# Side-chain preferences of a minibinder against an archaeal SUI1 homolog

A glutamine on an exposed strand, with lysines and arginines around it, marks the binding site on the protein translation factor SUI1 homolog from the TACK group. A 94-residue minibinder meets this surface with its fourth helix, the end of its first helix and adjoining loops. All structures here are computed, and the effect of each substitution is inferred from the predicted interface rather than measured.

Target sequence: MIDPVTGLPVELLPFEEIEKEELVVKVKMDLRKSKKVTIVEGLSYPEEEMRSLLKEMKRRLSCGGTFKDGVILLQGDHRREVKRILMERGIPEERIEVL

Starting binder: ESEEELAEKFKEKLEIYMESYSGNAIKRVLRLAKKRNISDKKDLLALVTKAKKEAKENGEDYEQYEFAYDNFKDLADEYSEEEFKNLLKRYLVQ

Modelled complex:
Amino acid sequence: MIDPVTGLPVELLPFEEIEKEELVVKVKMDLRKSKKVTIVEGLSYPEEEMRSLLKEMKRRLSCGGTFKDGVILLQGDHRREVKRILMERGIPEERIEVL
Amino acid sequence: ESEEELAEKFKEKLEIYMESYSGNAIKRVLRLAKKRNISDKKDLLALVTKAKKEAKENGEDYEQYEFAYDNFKDLADEYSEEEFKNLLKRYLVQ
């Protein structure tokens, strides 16, 4: 079973030197030309699953978005709803950092 | 859904995209589509790709076109190809 945040088998997590920062998904808001963009970084899902997650987020949040360089980008400030969606996908709250 | 209801939903979605980070890219692509009489999905998406390339060559913010591409693709995927063509034509002549 692969940990979706680190991309490692869950059995290896106690034995690997993993920085605390690498154990969390970061959900940030960014301003681009006065427009809010939600940035979701730190997920290690395969690309197919990342695109499926993006599609779900865009549908549920009624927003545009794209996937670039391993990062989900959503138009608007959707940090709270993204956290909820990630928790529904099995990521524990303590491994989700909203900035 | 009536033809008028579909057109209003289509317009509302475009307005959401136009108020977002990619808004200037959306508006530019729509102006070009009107000028070139483009209304089908394939040609519209090709137009976005060309506009992205031109923006990159001119040192302009091309990343907004990456969002615009996905916005138009998502919108077009909500309709059949013929529905999208008709809705976009209607929007562009207004």

In the starting complex, binder Ser20, Ser22 and Asn71 hydrogen-bond to that glutamine, target Gln75, while binder Phe67 lies against it. Each variant is made from the running best, initially the starting binder, and is compared with it. All substitutions are in the binder.

## The first loop and the middle of helix 4

Tyr21Gln replaces an aromatic residue in the loop after helix 1, where it rests against target Arg32. For this variant, the interface is predicted to bind worse, and the starting binder is kept. The variant cannot be placed reliably on the target, so its contacts are unknown. Glutamine probably offers the long arginine side chain less surface than a flat ring does.

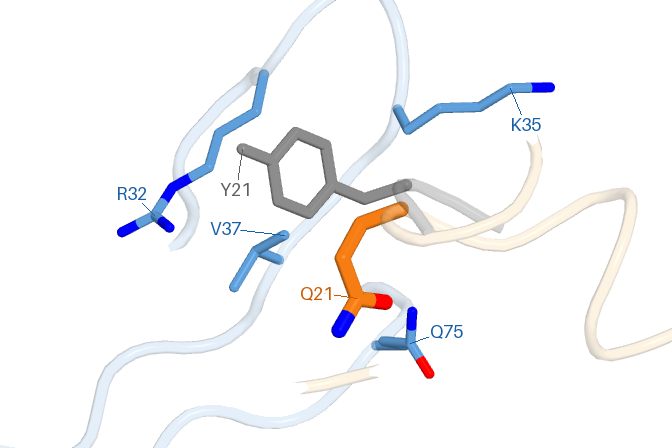
Tyr21Gln is overlaid on the earlier pose, with the old side chain gray, the new one orange and target Arg32, Lys35, Val37 and Gln75 blue. The close-ups each come from a single predicted structure, whose polar contacts are dashed; the description keeps to bonds found in a majority of the models.

Phe67Tyr+Asn71Pro alters helix 4, where the phenylalanine covers target Gly65, Thr66, Leu73 and Gln75 and the asparagine hydrogen-bonds to Gln75. Were the binder to take on both, the expected result would be a loss of binding, so neither is kept. No dependable binding mode emerges. Proline removes the side-chain amide and may distort the helix, although this pair does not separate its effect from that of tyrosine.

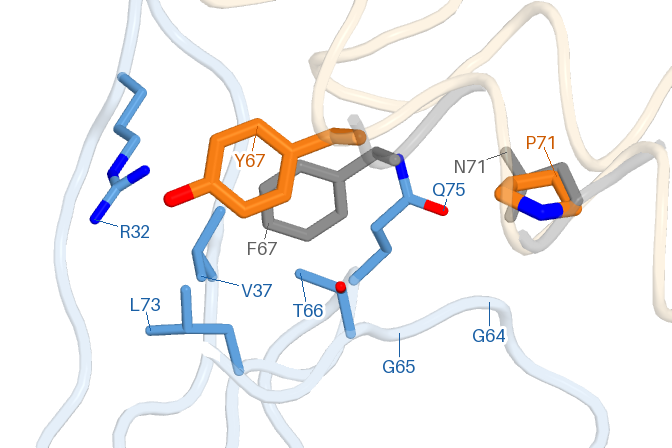
Phe67Tyr+Asn71Pro is overlaid on the earlier pose near target Gly65, Thr66, Leu73 and Gln75.

## Helix 2 and the flank of helix 4

Ile26Thr+Lys73Arg changes residues in helices 2 and 4, neither of which keeps a consistent contact with the target. When the pair is applied, binding should strengthen, and this variant becomes the running best. Binder Arg73 lies near target Arg51, a like-charge pairing that offers no obvious explanation. Elsewhere, new packing appears between binder Tyr17 and target Gly64, binder Tyr21 and target Lys33, and binder Asp70 and target Thr66. The binder may settle more closely onto the site, but neither substitution can be credited alone.

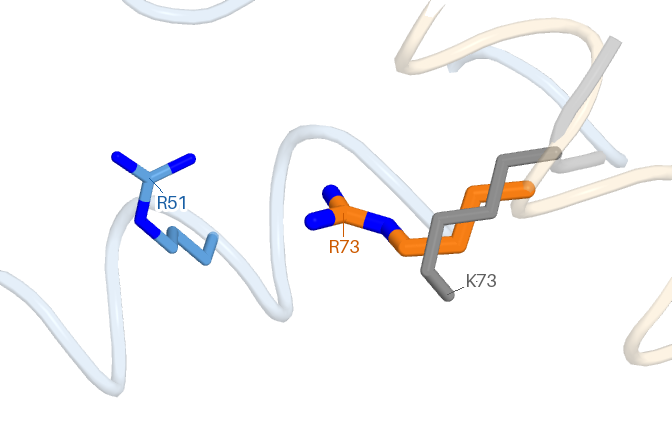
Lys73Arg is shown with target Arg51.

## The aromatic contacts

Phe67His+Arg73Tyr replaces both the ring over the target's Gly65, Thr66, Leu73 and Gln75 patch and the arginine near target Arg51. For this variant, the interface is predicted to bind far worse, and the running best stands. The binder's position is too uncertain to assign contacts. Histidine, being smaller and more polar, plausibly covers the patch poorly, though Tyr73 may also contribute.

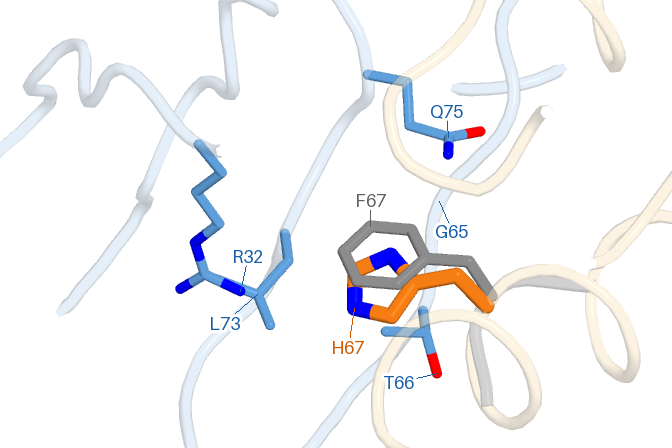
Phe67His is overlaid on the earlier pose with target Arg32, Gly65, Thr66, Leu73 and Gln75.

Tyr21Gln+Phe67Ser exchanges the same phenylalanine together with the loop tyrosine, which now lies against target Arg32, Lys33, Lys35 and Val37. Were the binder to adopt both, the computed result would be a large loss of binding, and the pair is dropped. No well-defined complex is predicted. The penalty exceeds that of Tyr21Gln in the starting binder, which suggests that both rings supply useful packing.

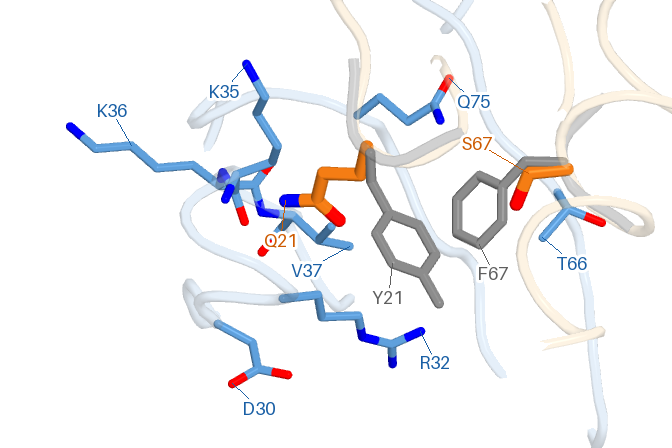
Tyr21Gln+Phe67Ser is overlaid on the earlier pose near target Arg32, Lys35, Val37, Thr66 and Gln75.

Phe67Tyr alone adds a hydroxyl to the ring that covers target Gly65, Thr66, Leu73 and Gln75. When it is applied, binding is expected to weaken, so phenylalanine stays. Tyrosine keeps that packing and adds a hydrogen bond to target Arg32. Binder Asp77 also gains a salt bridge to target Lys55, while binder Asp61 loses its packing against target Lys33. These contacts do not clearly explain the decline, but partly burying the hydroxyl may cost more than its hydrogen bond returns.

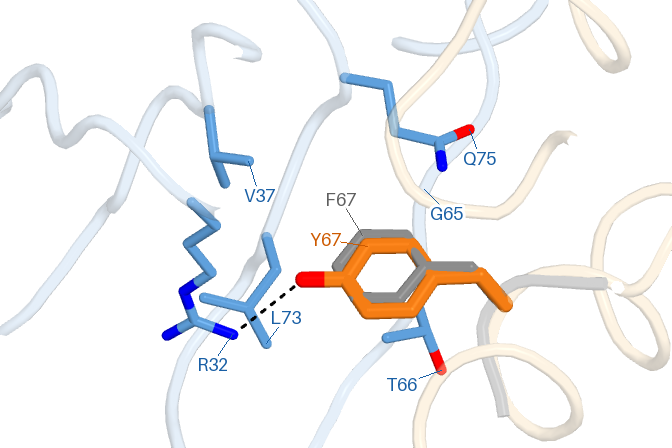
Phe67Tyr is shown with target Arg32, Val37, Gly65, Thr66, Leu73 and Gln75.

## The polar center and the neighboring loop

Asp70Leu+Asn71Val puts hydrophobic side chains in the middle of helix 4. Binder Asp70 touches and hydrogen-bonds to target Thr66. Binder Asn71 sits against target Gly64 and hydrogen-bonds to target Lys58, Gln75 and the Gly65 backbone. For this variant, the modelled interface binds far worse, and it is set aside. No trustworthy placement is found. A likely reason is that leucine and valine would cover polar target groups without satisfying them.

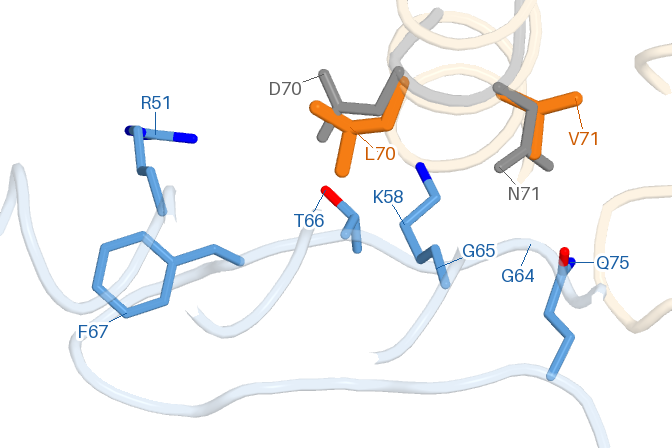
Asp70Leu+Asn71Val is overlaid on the earlier pose near target Lys58, Gly64, Gly65, Thr66 and Gln75.

Glu19Asp+Asn71Tyr shortens a helix 1 residue that has a backbone hydrogen bond with target Lys35, and enlarges the asparagine linking target Lys58, Gly65 and Gln75. Were the binder to take on both, binding would be predicted to fall sharply, so the running best is unchanged. The new contacts cannot be assigned with confidence. Tyrosine may be too bulky for the asparagine's niche, though Asp19 is not tested separately.

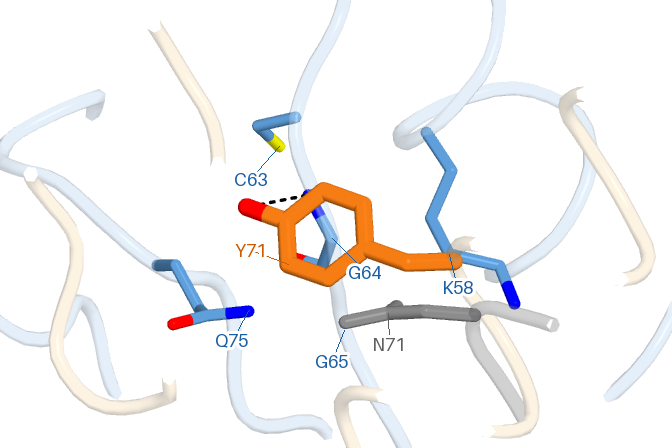
Asn71Tyr is shown with target Lys58, Cys63, Gly64, Gly65 and Gln75.

Tyr21Pro replaces the loop ring that lies along target Arg32, Lys33, Lys35 and Val37. When it is applied, predicted binding weakens greatly, and tyrosine is retained. The binder has no settled position on the target. Like glutamine, proline lacks an aromatic surface, and its constrained backbone may also reshape the loop.

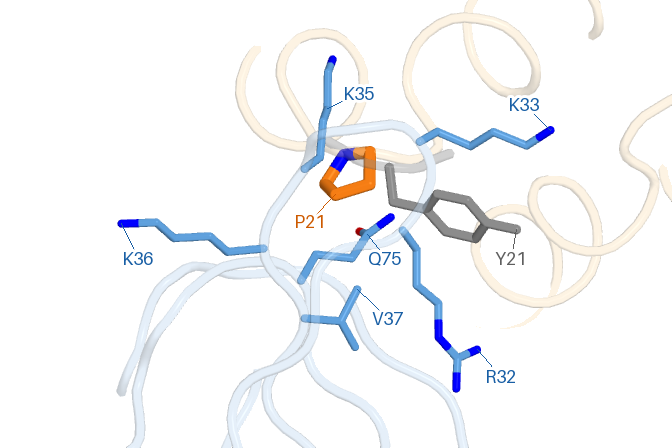
Tyr21Pro is shown near target Arg32, Lys33, Lys35 and Val37.

## The acidic periphery

Glu78Asp shortens a helix 4 side chain that has no persistent target partner. For this variant, the interface is predicted to bind better, and it becomes the running best. Asp78 keeps the negative charge and likewise has no lasting contact, so the contacts leave the gain unexplained.

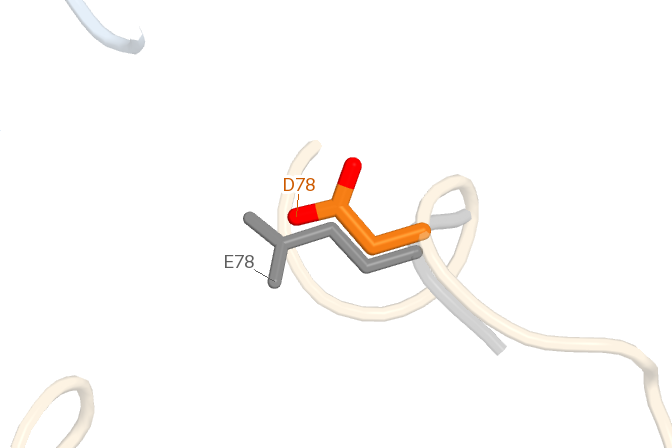
Glu78Asp is shown with no target residue close enough to draw.

Asp61Gln neutralizes a loop residue that leans on target Lys33 and forms a salt bridge with it. Were the binder to take it on, the expected result would be a loss of binding, so aspartate stays. Gln61 only grazes the lysine, probably because the charge attraction is gone.

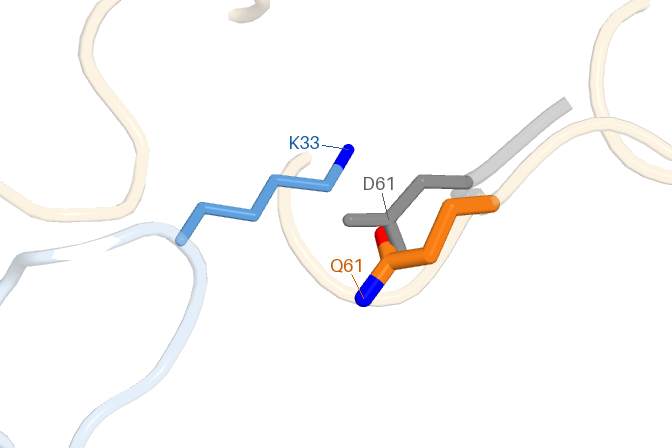
Asp61Gln is shown with target Lys33.

## The loop beside target Gln75

Ser20Gly removes a side chain that touches and hydrogen-bonds to target Gln75. When it is applied, binding is predicted to strengthen, and the substitution joins the running best. Gly20 makes only glancing contact with target Lys35 and Gln75. Binder Tyr21 loses its packing against target Lys33 and Lys35, and binder Asp61 loses its salt bridge to Lys33. These losses do not account for an improvement. Glycine may allow a more relaxed turn at the end of helix 1.

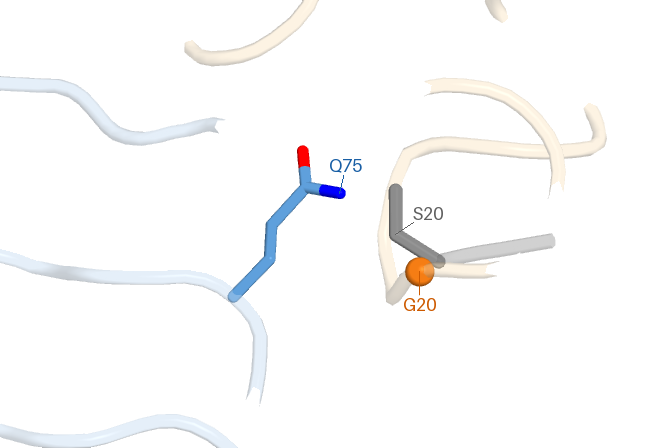
Ser20Gly is shown with target Gln75.

Gly20Trp+Asp70Gln places a large ring at that lightly contacting position and neutralizes Asp70, which now forms a salt bridge with target Arg51 while still engaging target Thr66. For this variant, the computed interface binds far worse, and neither change is kept. No reliable arrangement of the complex is obtained. Crowding in the loop and loss of the charge pair are both plausible causes.

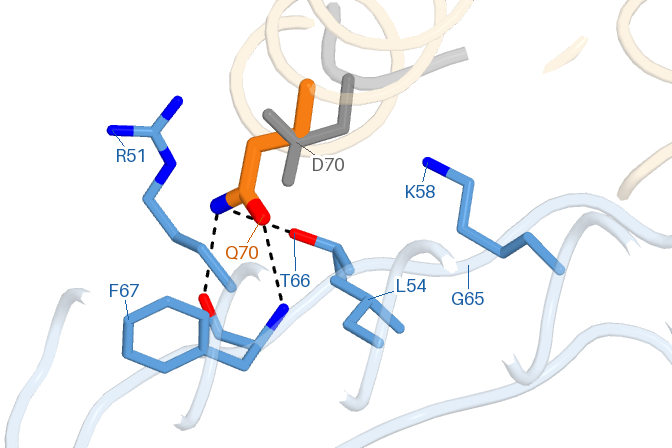
Asp70Gln is shown near target Arg51, Leu54, Lys58 and Thr66.

## Along the face of helix 4

Glu66His+Phe67Tyr replaces a glutamate that lies along target Lys68 in a salt bridge, together with the adjacent ring over the target's strands. Were the binder to adopt both, the predicted result would be a large loss of binding, and the running best stands. His66 still touches Lys68 and makes a backbone hydrogen bond with target Thr66, while Tyr67 preserves the ring's packing. The decline is larger than for Phe67Tyr alone, which suggests a cost for losing the salt bridge, although the two variants have different parent designs.

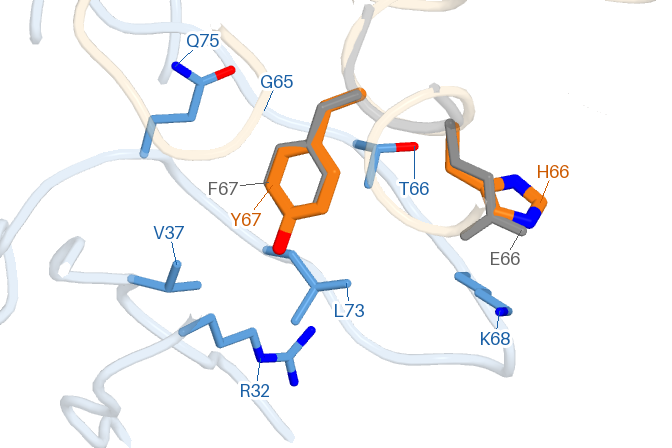
Glu66His+Phe67Tyr is shown near target Gly65, Thr66, Lys68, Leu73 and Gln75.

Glu66Leu+Asn71Ser changes the same partner of target Lys68 and shortens the asparagine bonded to target Lys58, Gly65 and Gln75. When the pair is applied, binding is expected to weaken markedly, so it is not carried forward. Leu66 rests on target Thr66 instead, and Ser71 only brushes target Gly64. Binder Ser22 gains a backbone hydrogen bond with target Gln75, but binder Arg73 approaches the like-charged target Lys58, and binder Asp77 loses the salt bridge to target Lys55 that it has in the running best. Serine is probably too short to replace the asparagine's bonds, and leucine cannot pair with a charge.

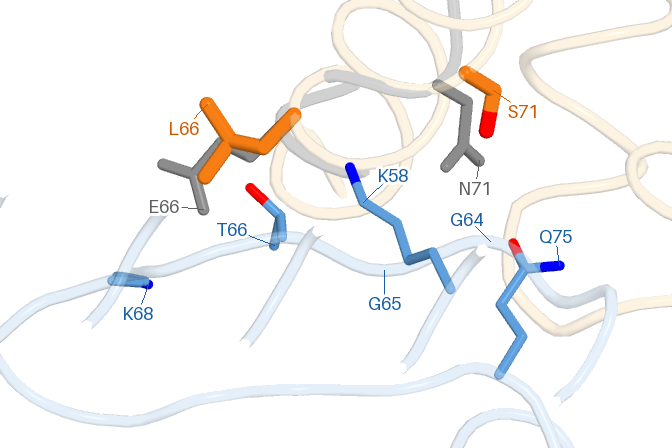
Glu66Leu+Asn71Ser is shown with target Lys58, Gly64, Gly65, Thr66, Lys68 and Gln75.

Asp74Leu replaces the salt-bridge partner of target Lys58. For this variant, the interface is predicted to bind far worse, and aspartate is retained. Leu74 lies against target Lys55, Lys58 and Arg59, and binder Asp70 gains a backbone hydrogen bond with Lys58. However, the salt bridges from binder Glu63 to target Lys68 and from binder Asp77 to target Lys55 also disappear. Hydrophobic contact appears to be a poor replacement for charge pairing on this basic patch.

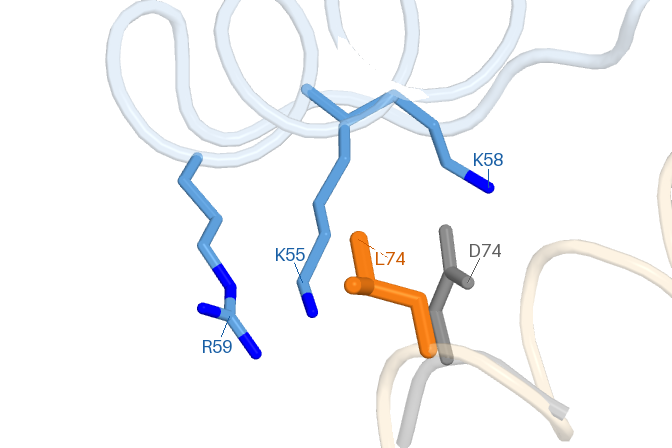
Asp74Leu is shown with target Lys55, Lys58 and Arg59.

## The whole interface

The best design of the series carries Ser20Gly+Ile26Thr+Lys73Arg+Glu78Asp. It is predicted to bind far better than the starting binder, and its interface is modelled with confidence.

Final binder: ESEEELAEKFKEKLEIYMEGYSGNATKRVLRLAKKRNISDKKDLLALVTKAKKEAKENGEDYEQYEFAYDNFRDLADDYSEEEFKNLLKRYLVQ

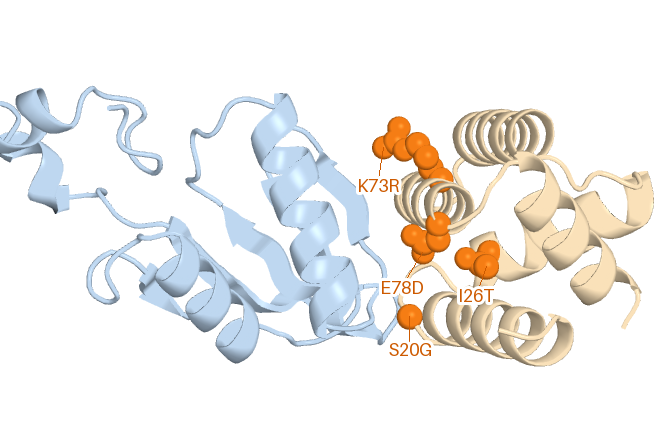
The final complex is shown with the target pale blue, the binder pale orange and the side chains that differ from the start as orange spheres.

The predictions favor aromatic packing and a hydrogen-bonding center, surrounded by acidic side chains. At binder position 67, phenylalanine is preferred over the target's Gly65, Thr66, Leu73 and Gln75, even to tyrosine. At binder position 21, tyrosine against target Arg32 and Val37 is preferred to glutamine or proline. Binder Asn71 links target Lys58, Gly65 and Gln75, and every variant replacing it fares worse, though always alongside another substitution.

Around this center, the target's positive charges are best met by carboxylates. Single substitutions support binder Asp74 opposite target Lys58 and binder Asp61 beside target Lys33. Paired substitutions suggest the same for binder Glu66 at target Lys68 and binder Asp70 at target Arg51 and Thr66. Binder Glu63 and Asp77 add further salt bridges but are not varied.

The predictions also favor glycine at binder position 20, aspartate at 78 and the Thr26 and Arg73 pair, for reasons their own contacts do not reveal. They disfavor removing the rings, replacing the central asparagine and exchanging interface acids for neutral or hydrophobic residues, even where the replacement makes new contacts.